Student: What is the target, and where does the binder sit on it?

Tutor: It is the nucleoside-triphosphatase THEP1 from Eubacteriales. The site spans strands, loops and the start of a helix, with hydrophobic side chains bordered by acidic ones. A 63-residue minibinder lays its second and third helices against it. None of these binders has been made or tested, so every structure and outcome is a prediction.

Student: Here is the target sequence: MVCKNIFLTGKINVGKSTAISKFLEGYLHESGIITGFKTKPFYESGALKGYYIESQIPGDNTTILENVVGINGDFGKGQCCYGIPEVFEKRGVEILRHSLEIPNSIILMDELGFFEKDTIKFKEQVHKALYSDHRILGVLKEKRNPFLDSIATRADVKVIVVTLENRDSIVDEINKYWE

And here is the starting binder, our first parent sequence: DEKRRRFRAGIAELRRMLREPENIDPDRVDEVLRVVFAAAQTEAEWRELFDVMLAIVIALAAQ

This is the structural model for those sequences.
């Protein structure tokens, strides 16, 4: 009855990234292998310019500008981003395919949300990974769309809502599911 | 070569759109971006593409 696929969700800045980092740090300390991707902001001259996907596969190097999945328009709002789904269709698919070839790895999918909504191959590759033997740890953006719902409603997926009250126990909860 | 020619032509098209920023068509931007993205090969080209697209995004949001 153990779900191999665990996704965190919750409000922005509630501590999801911290919980993910805490879990992965312990896993790596035990000589675990992490693959998949992480979405990271990038800044130039102190201003948020956008977001890129960074491969977590050991030995991969990520060059920021060719992996940009969202470009942030600077309006003081912090939310106006132009998505580049082609990066997910190319780089996202490549990363997940390679991750599936590395046995006994945890595949990180941080974060699934907005920029990938107009993809076809990437969405298919995500579901292939969910169906695989690999444990998956990911983050779903709080605002849902049909793609995120297709993940969250799977019988083999556990969604953990992170709150200020439970954020310090998330690592223990993940470990209980994966025992 | 053919990728360099396509890159230069697409960048020029994106820059032409910026001369009338209130009239930029997002669907046309998507079409041109697909070509330019596929054609970019060097760090300098990726930088130029990003800078032009940032200007486009700012213009679109101001509409």
């Amino acid at each position: 009855m153990v779900c191999k696929n665990i996704f965190l969700t919750g409000k922005i800045n509630v501590g999801k990234s911290t919980a993910i980092s805490k879990f992965l740090e312990g896993y790596l300390h035990e000589s675990g292998i992490i693959t998949g991707f992480k979405t990271k902001p990038f800044y130039e001259s102190g201003a948020l310019k956008g977001y890129y996907i960074e491969s977590q596969i050991p030995g991969d190097n990520t060059t920021i500008l060719e992996n940009v999945v969202g470009i942030n328009g600077d309006f003081g709002k912090g939310q106006c981003c132009y998505g580049i789904p082609e990066v997910f269709e190319k780089r996202g698919v490549e990363i997940l395919r390679h991750s599936l070839e590395i046995p006994n790895s945890i595949i990180l999918m941080d974060e699934l949300g907005f920029f990938e909504k107009d993809t076809i191959k990437f969405k298919e590759q995500v579901h292939k990974a969910l169906y695989s033997d690999h444990r998956i740890l990911g983050v779903l953006k709080e605002k849902r769309n049909p793609f995120l719902d297709s993940i969250a409603t799977r019988a083999d997926v556990k969604v953990i809502v992170v709150t200020l009250e439970n954020r310090d126990s998330i690592v223990d909860e993940i470990n209980k599911y994966w025992e | 070569d053919e990728k360099r020619r396509r890159f230069r032509a697409g960048i020029a098209e994106l820059r032409r759109m910026l001369r009338e920023p209130e009239n930029i068509d997002p669907d046309r931007v998507d079409e041109v971006l697909r070509v330019v993205f596929a054609a970019a090969q060097t760090e300098a080209e990726w930088r130029e593409l990003f800078d032009v697209m940032l200007a486009i995004v700012i213009a679109l949001a101001a509409q």

Does F to R at position 37 improve or worsen binding?

Tutor: It greatly worsens predicted binding. F37, on the binder's second helix, rests against target E86 and V87, and with arginine there is no reliable pose. A nearby glutamate does not guarantee that arginine can replace a ring.

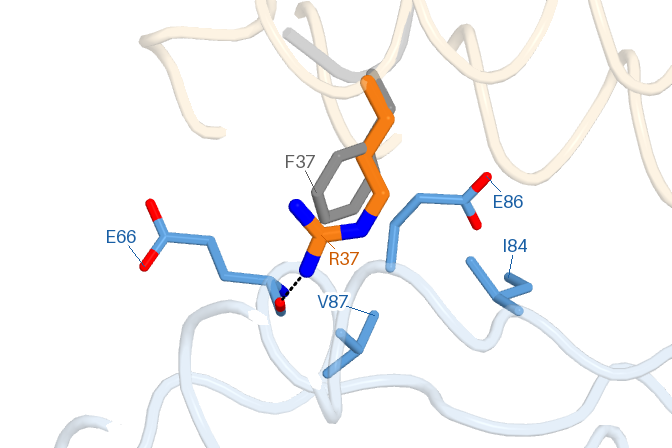
F to R at position 37, with the old side chain gray, the new one orange, and target E66, I84, E86 and V87 blue. The close-ups each come from a single predicted structure, whose polar contacts are dashed; some don't hold up in repeat predictions, and the text doesn't count them.

Student: True or false: A to E at position 61 would outperform the parent sequence.

Tutor: False, they are predicted to roughly tie. A61, near the end of the binder's third helix, touches target F75, whereas glutamate hydrogen-bonds to the backbone of target D74. The binder shifts, its D27 gaining a salt bridge to target K77 while its V57 leaves target I71 and Y82. Gains and losses may cancel, and the parent sequence stays.

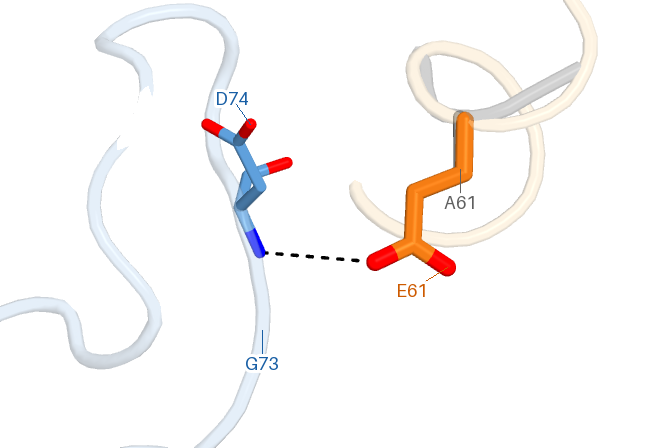
A to E at position 61 near target G73 and D74, with the old binder laid onto the new pose.

Student: What do W to N at position 46 and F to I at position 50 together do to affinity?

Tutor: They sharply reduce predicted affinity. On the third helix, W46 lies against target E66, and F50 sits among target F42, K49, L65 and I71. The variant cannot be placed confidently. Losing two aromatic side chains probably removes too much packing, but neither mutation can be blamed alone.

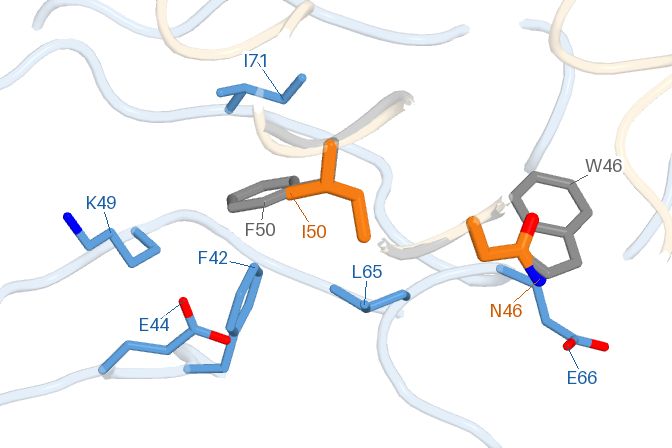
W to N at position 46 and F to I at position 50, laid onto the earlier pose, near target F42, L65, E66 and I71.

Student: I need a binder at least as good as the parent sequence. Does V to M at position 57 clear that bar?

Tutor: No, it is predicted to fall far short. V57, on the third helix, nestles against I71 and Y82 in the target's strands. Methionine yields no dependable pose despite being hydrophobic too, which suggests that shape matters here.

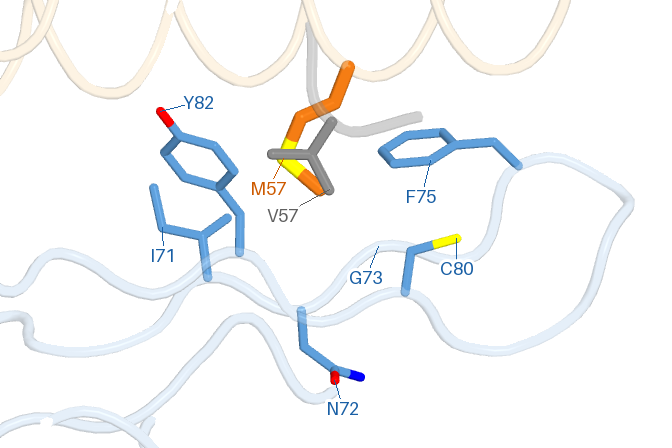
V to M at position 57, with target I71, F75 and Y82.

Student: Would A to D at position 61 be worth keeping?

Tutor: No, computed binding declines steeply. Alanine touches target F75, while the aspartate variant finds no convincing placement. Glutamate is tolerated, so charge alone is an unlikely cause. Perhaps the shorter aspartate cannot reach a hydrogen-bonding partner.

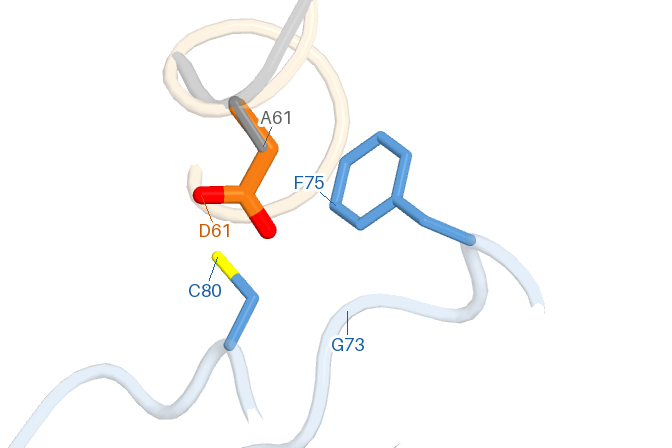
A to D at position 61, laid onto the earlier pose, near target G73, F75 and C80.

Student: Can you tell me whether F to Y at position 37 improves or worsens binding?

Tutor: It greatly improves predicted binding, and this variant becomes the parent sequence. Both rings lie against target E86 and V87, so the contacts at this step do not explain the gain. Tyrosine's added hydroxyl may suit this partly polar edge of the site.

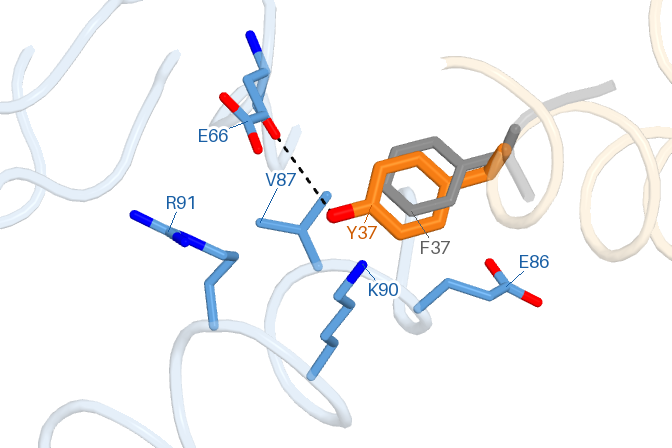
F to Y at position 37, with target E66, E86, V87 and K90.

Student: True or false: I to N at position 58 would beat that new parent sequence.

Tutor: True, it is predicted to bind better, and it is carried forward. On the third helix, isoleucine leans on G73 and F75 in a target loop. Asparagine still touches F75 and hydrogen-bonds to both the backbone and side chain of target D74. Its amide plausibly satisfies polar groups that a hydrocarbon cannot.

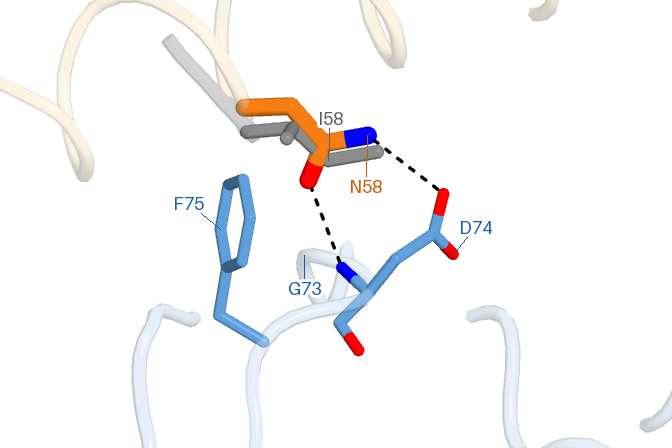
I to N at position 58, with target G73, D74 and F75.

Student: What does M to Y at position 53 do to affinity?

Tutor: It cuts predicted affinity severely. M53, on the third helix, contacts target I71 and Y82; tyrosine keeps I71 but trades Y82 for I84. Binder D30 also loses its hydrogen bond to target Y82, and binder L33 leaves target I84. The rigid ring seems to disturb its neighbours where flexible methionine fits.

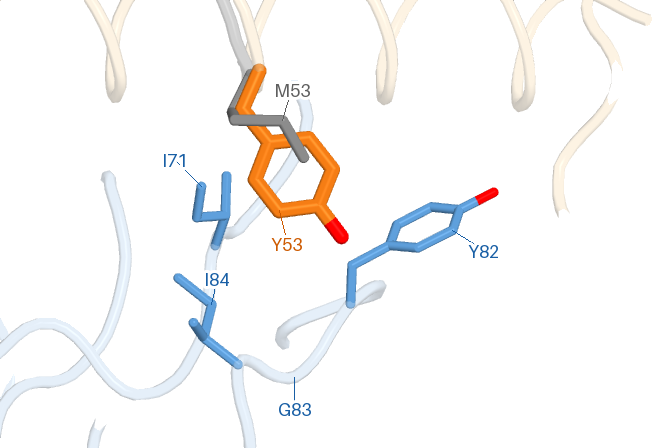
M to Y at position 53, with target I71, Y82 and I84.

Student: Does D to F at position 30 with F to M at position 50 at least match the parent sequence?

Tutor: No, its modelled binding is far weaker. On the second helix, F30 replaces a hydrogen bond to target Y82 with packing against target I71, F75 and Y82. Binder M50 retains target F42 and L65 but gives up K49, V68 and I71, and the pose moves. Either mutation, or both, could be responsible.

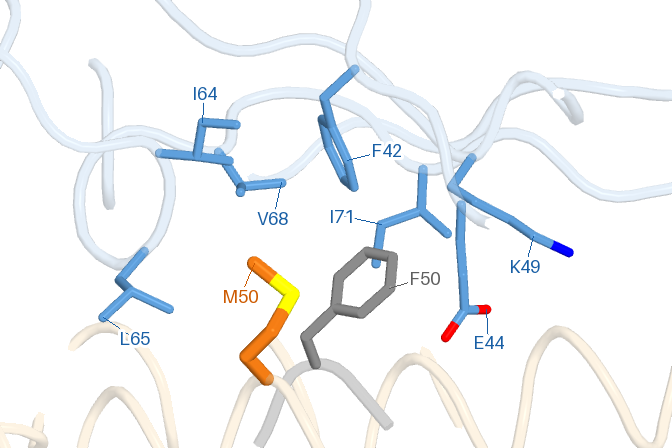
F to M at position 50, with target F42, K49, L65, V68 and I71.

Student: If V to S at position 57 were adopted, would it be worth keeping?

Tutor: No, predicted binding drops heavily. Serine touches target F75 instead of I71 and Y82, the binder shifts, and its N58 loses the bond to the backbone of target D74. A small polar side chain probably cannot cover the hydrophobic patch as valine does.

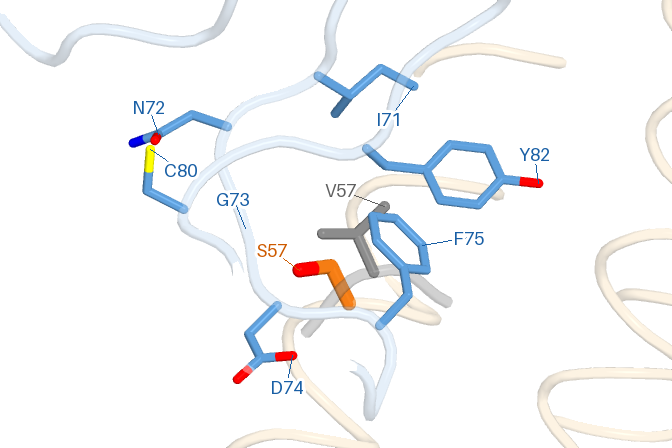
V to S at position 57, with target I71, D74, F75 and Y82.

Student: Is binding better or worse with R to H at position 47?

Tutor: Much worse, by prediction. R47, on the third helix, touches target L65 and forms a salt bridge with target E44. Histidine keeps only the L65 contact. It is shorter and mostly uncharged at neutral pH, so the missing salt bridge is the likely cost.

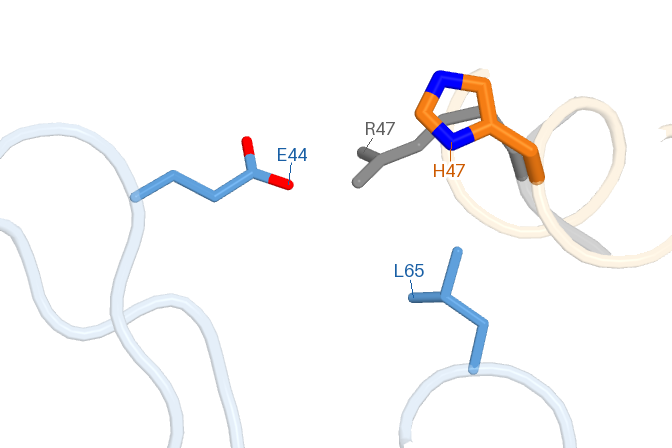
R to H at position 47, with target E44 and L65.

Student: True or false: Y to F at position 37 would outperform the parent sequence.

Tutor: False, it is expected to underperform by a wide margin. In the current parent sequence, Y37 hydrogen-bonds to the backbone of target E66 and touches target E86, V87 and K90. Phenylalanine retains only E86 and V87. This reversal again points to the hydroxyl's value.

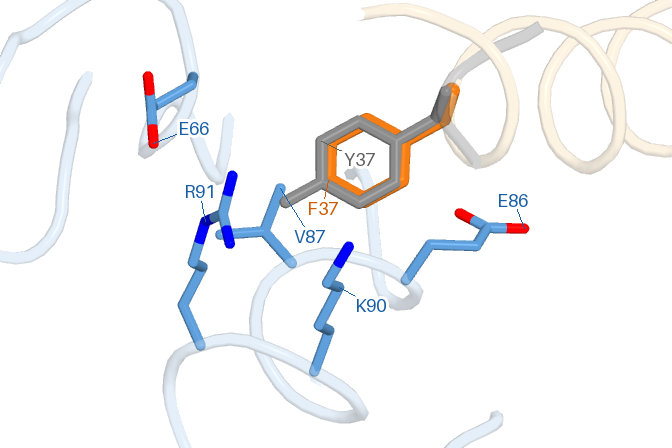
Y to F at position 37, with target E66, E86, V87 and K90.

Student: How does V to E at position 57 affect affinity?

Tutor: It reduces computed affinity. Glutamate leaves target I71 and Y82 for the nearby loop, bonding to the backbone of target D74 and F75 but approaching D74's negative charge. In the shifted pose, binder D27 and D30 gain salt bridges to target K77, apparently without making up the loss.

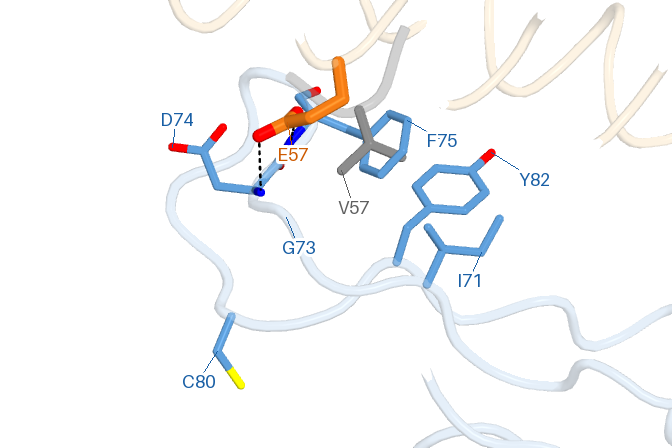
V to E at position 57, with target I71, D74, F75 and Y82.

Student: Is L to R at position 33 with L to F at position 49 at least as good as the parent sequence?

Tutor: Yes, it is predicted to surpass it, and both mutations are carried forward. On the second helix, L33 touches only target I84. Arginine keeps that contact, packs against and hydrogen-bonds to target Y82, and forms a salt bridge with target E86. On the third helix, binder L49 has no steady contact, and F49 only grazes target I84. Meanwhile, binder Y37 loses its bond to target E66, and binder L60 leaves target Y82. Arginine's contacts are suggestive, but this step does not separate the two mutations.

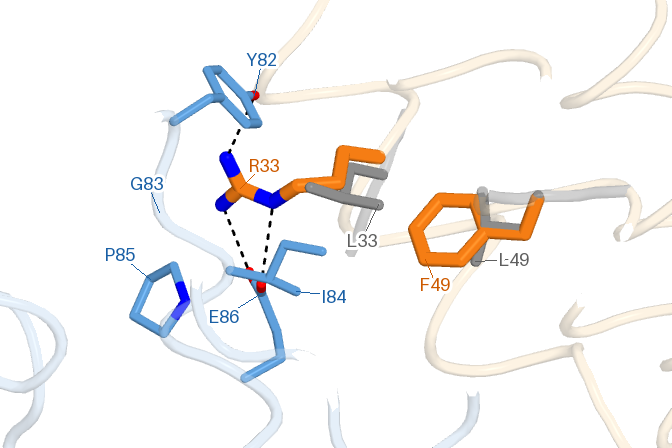
L to R at position 33 and L to F at position 49, with target Y82, I84 and E86.

Student: Would Y to K at position 37 with F to Y at position 50 be worth adopting?

Tutor: Not especially; predicted binding barely changes, so the parent sequence stays. Lysine keeps target E86, loses V87 and K90, and bonds to the backbone of E66. Binder Y50 preserves most of phenylalanine's packing and adds a hydrogen bond to the backbone of target K49. Both mutations may be neutral, or one may offset the other.

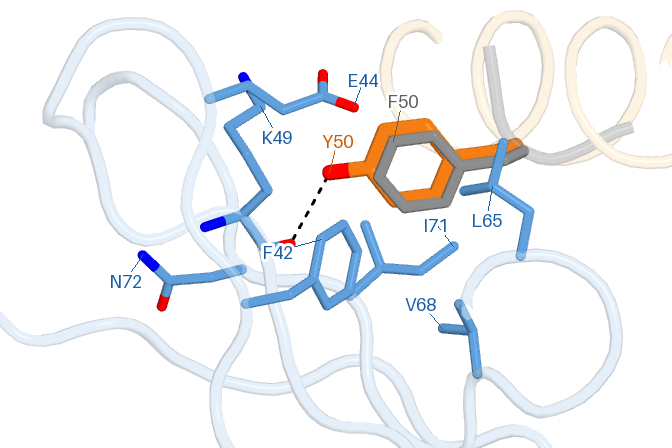
F to Y at position 50, with target F42, K49, L65 and I71.

Student: Do F to W at position 50 and M to R at position 53 improve or worsen binding?

Tutor: They worsen modelled binding greatly. Binder F50 and M53 together cover a hydrophobic surface including target F42, L65, I71 and Y82, and the variant has no trustworthy pose. Extra bulk, a buried charge or both could be the cause.

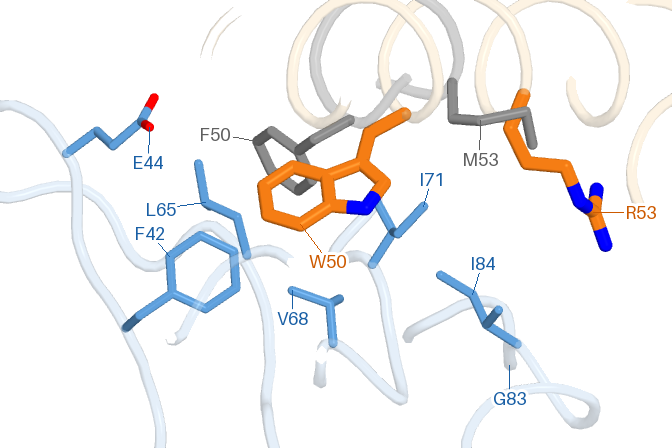
F to W at position 50 and M to R at position 53, with target F42, L65, I71 and I84.

Student: True or false: F to W at position 49 with V to Q at position 57 would beat the parent sequence.

Tutor: False, it is predicted to do far worse. Binder W49 meets target I84 more fully, while Q57 keeps target Y82 but swaps I71 for F75. Binder M53 also leaves target I71, and binder D30 loses its bond to target Y82. This fits the other replacements of V57, although tryptophan may contribute.

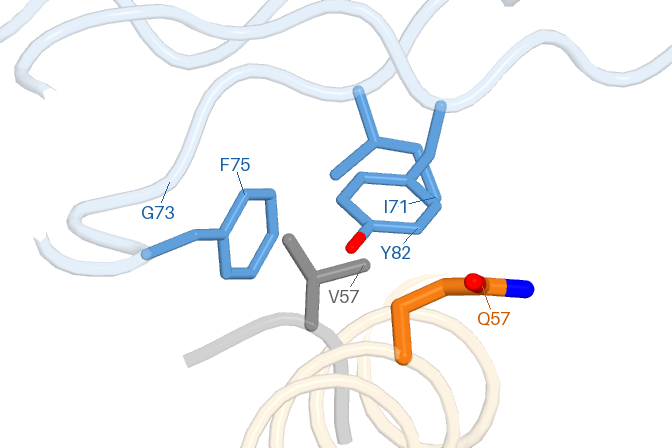
V to Q at position 57, with target I71, F75 and Y82.

Student: Which design comes out best overall?

Tutor: The one carrying L to R at position 33, F to Y at position 37, L to F at position 49 and I to N at position 58. It is predicted to bind far better than the start, with a confidently modelled interface.

Its sequence is: DEKRRRFRAGIAELRRMLREPENIDPDRVDEVRRVVYAAAQTEAEWREFFDVMLAIVNALAAQ

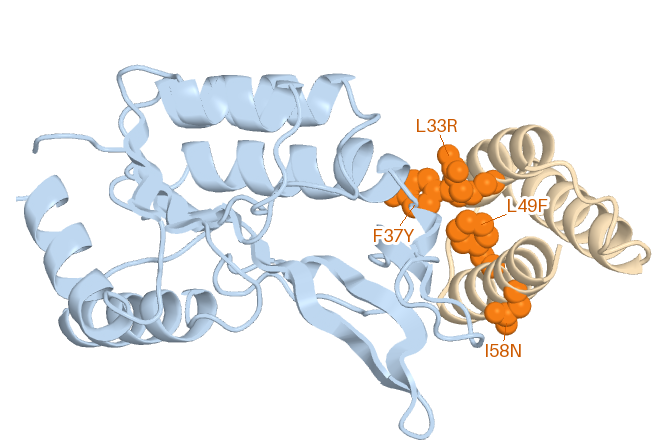
The final complex, with the target pale blue, the binder pale orange and side chains that differ from the start as orange spheres.

Student: So what does this target want from a binder?

Tutor: The predictions favor a closely fitted hydrophobic centre. That means a phenylalanine-sized ring at binder position 50 among target F42, L65, V68 and I71, with flexible methionine at 53 and compact valine at 57 over target I71 and Y82.

Around that centre, they favor polar partners for the target's acidic rim: arginine at binder position 47 for target E44, asparagine at 58 for target D74, and tyrosine over phenylalanine at 37, beside target E86 and V87. Binder R33, reaching target Y82 and E86, is favored together with binder F49. Binder D30, R34 and W46 also make contacts, though none is changed alone.

The predictions argue against longer or polar replacements for binder V57, tyrosine at 53, histidine at 47, arginine at 37 and aspartate at 61. They also warn against chasing extra contacts at the expense of packing on target I71 and Y82.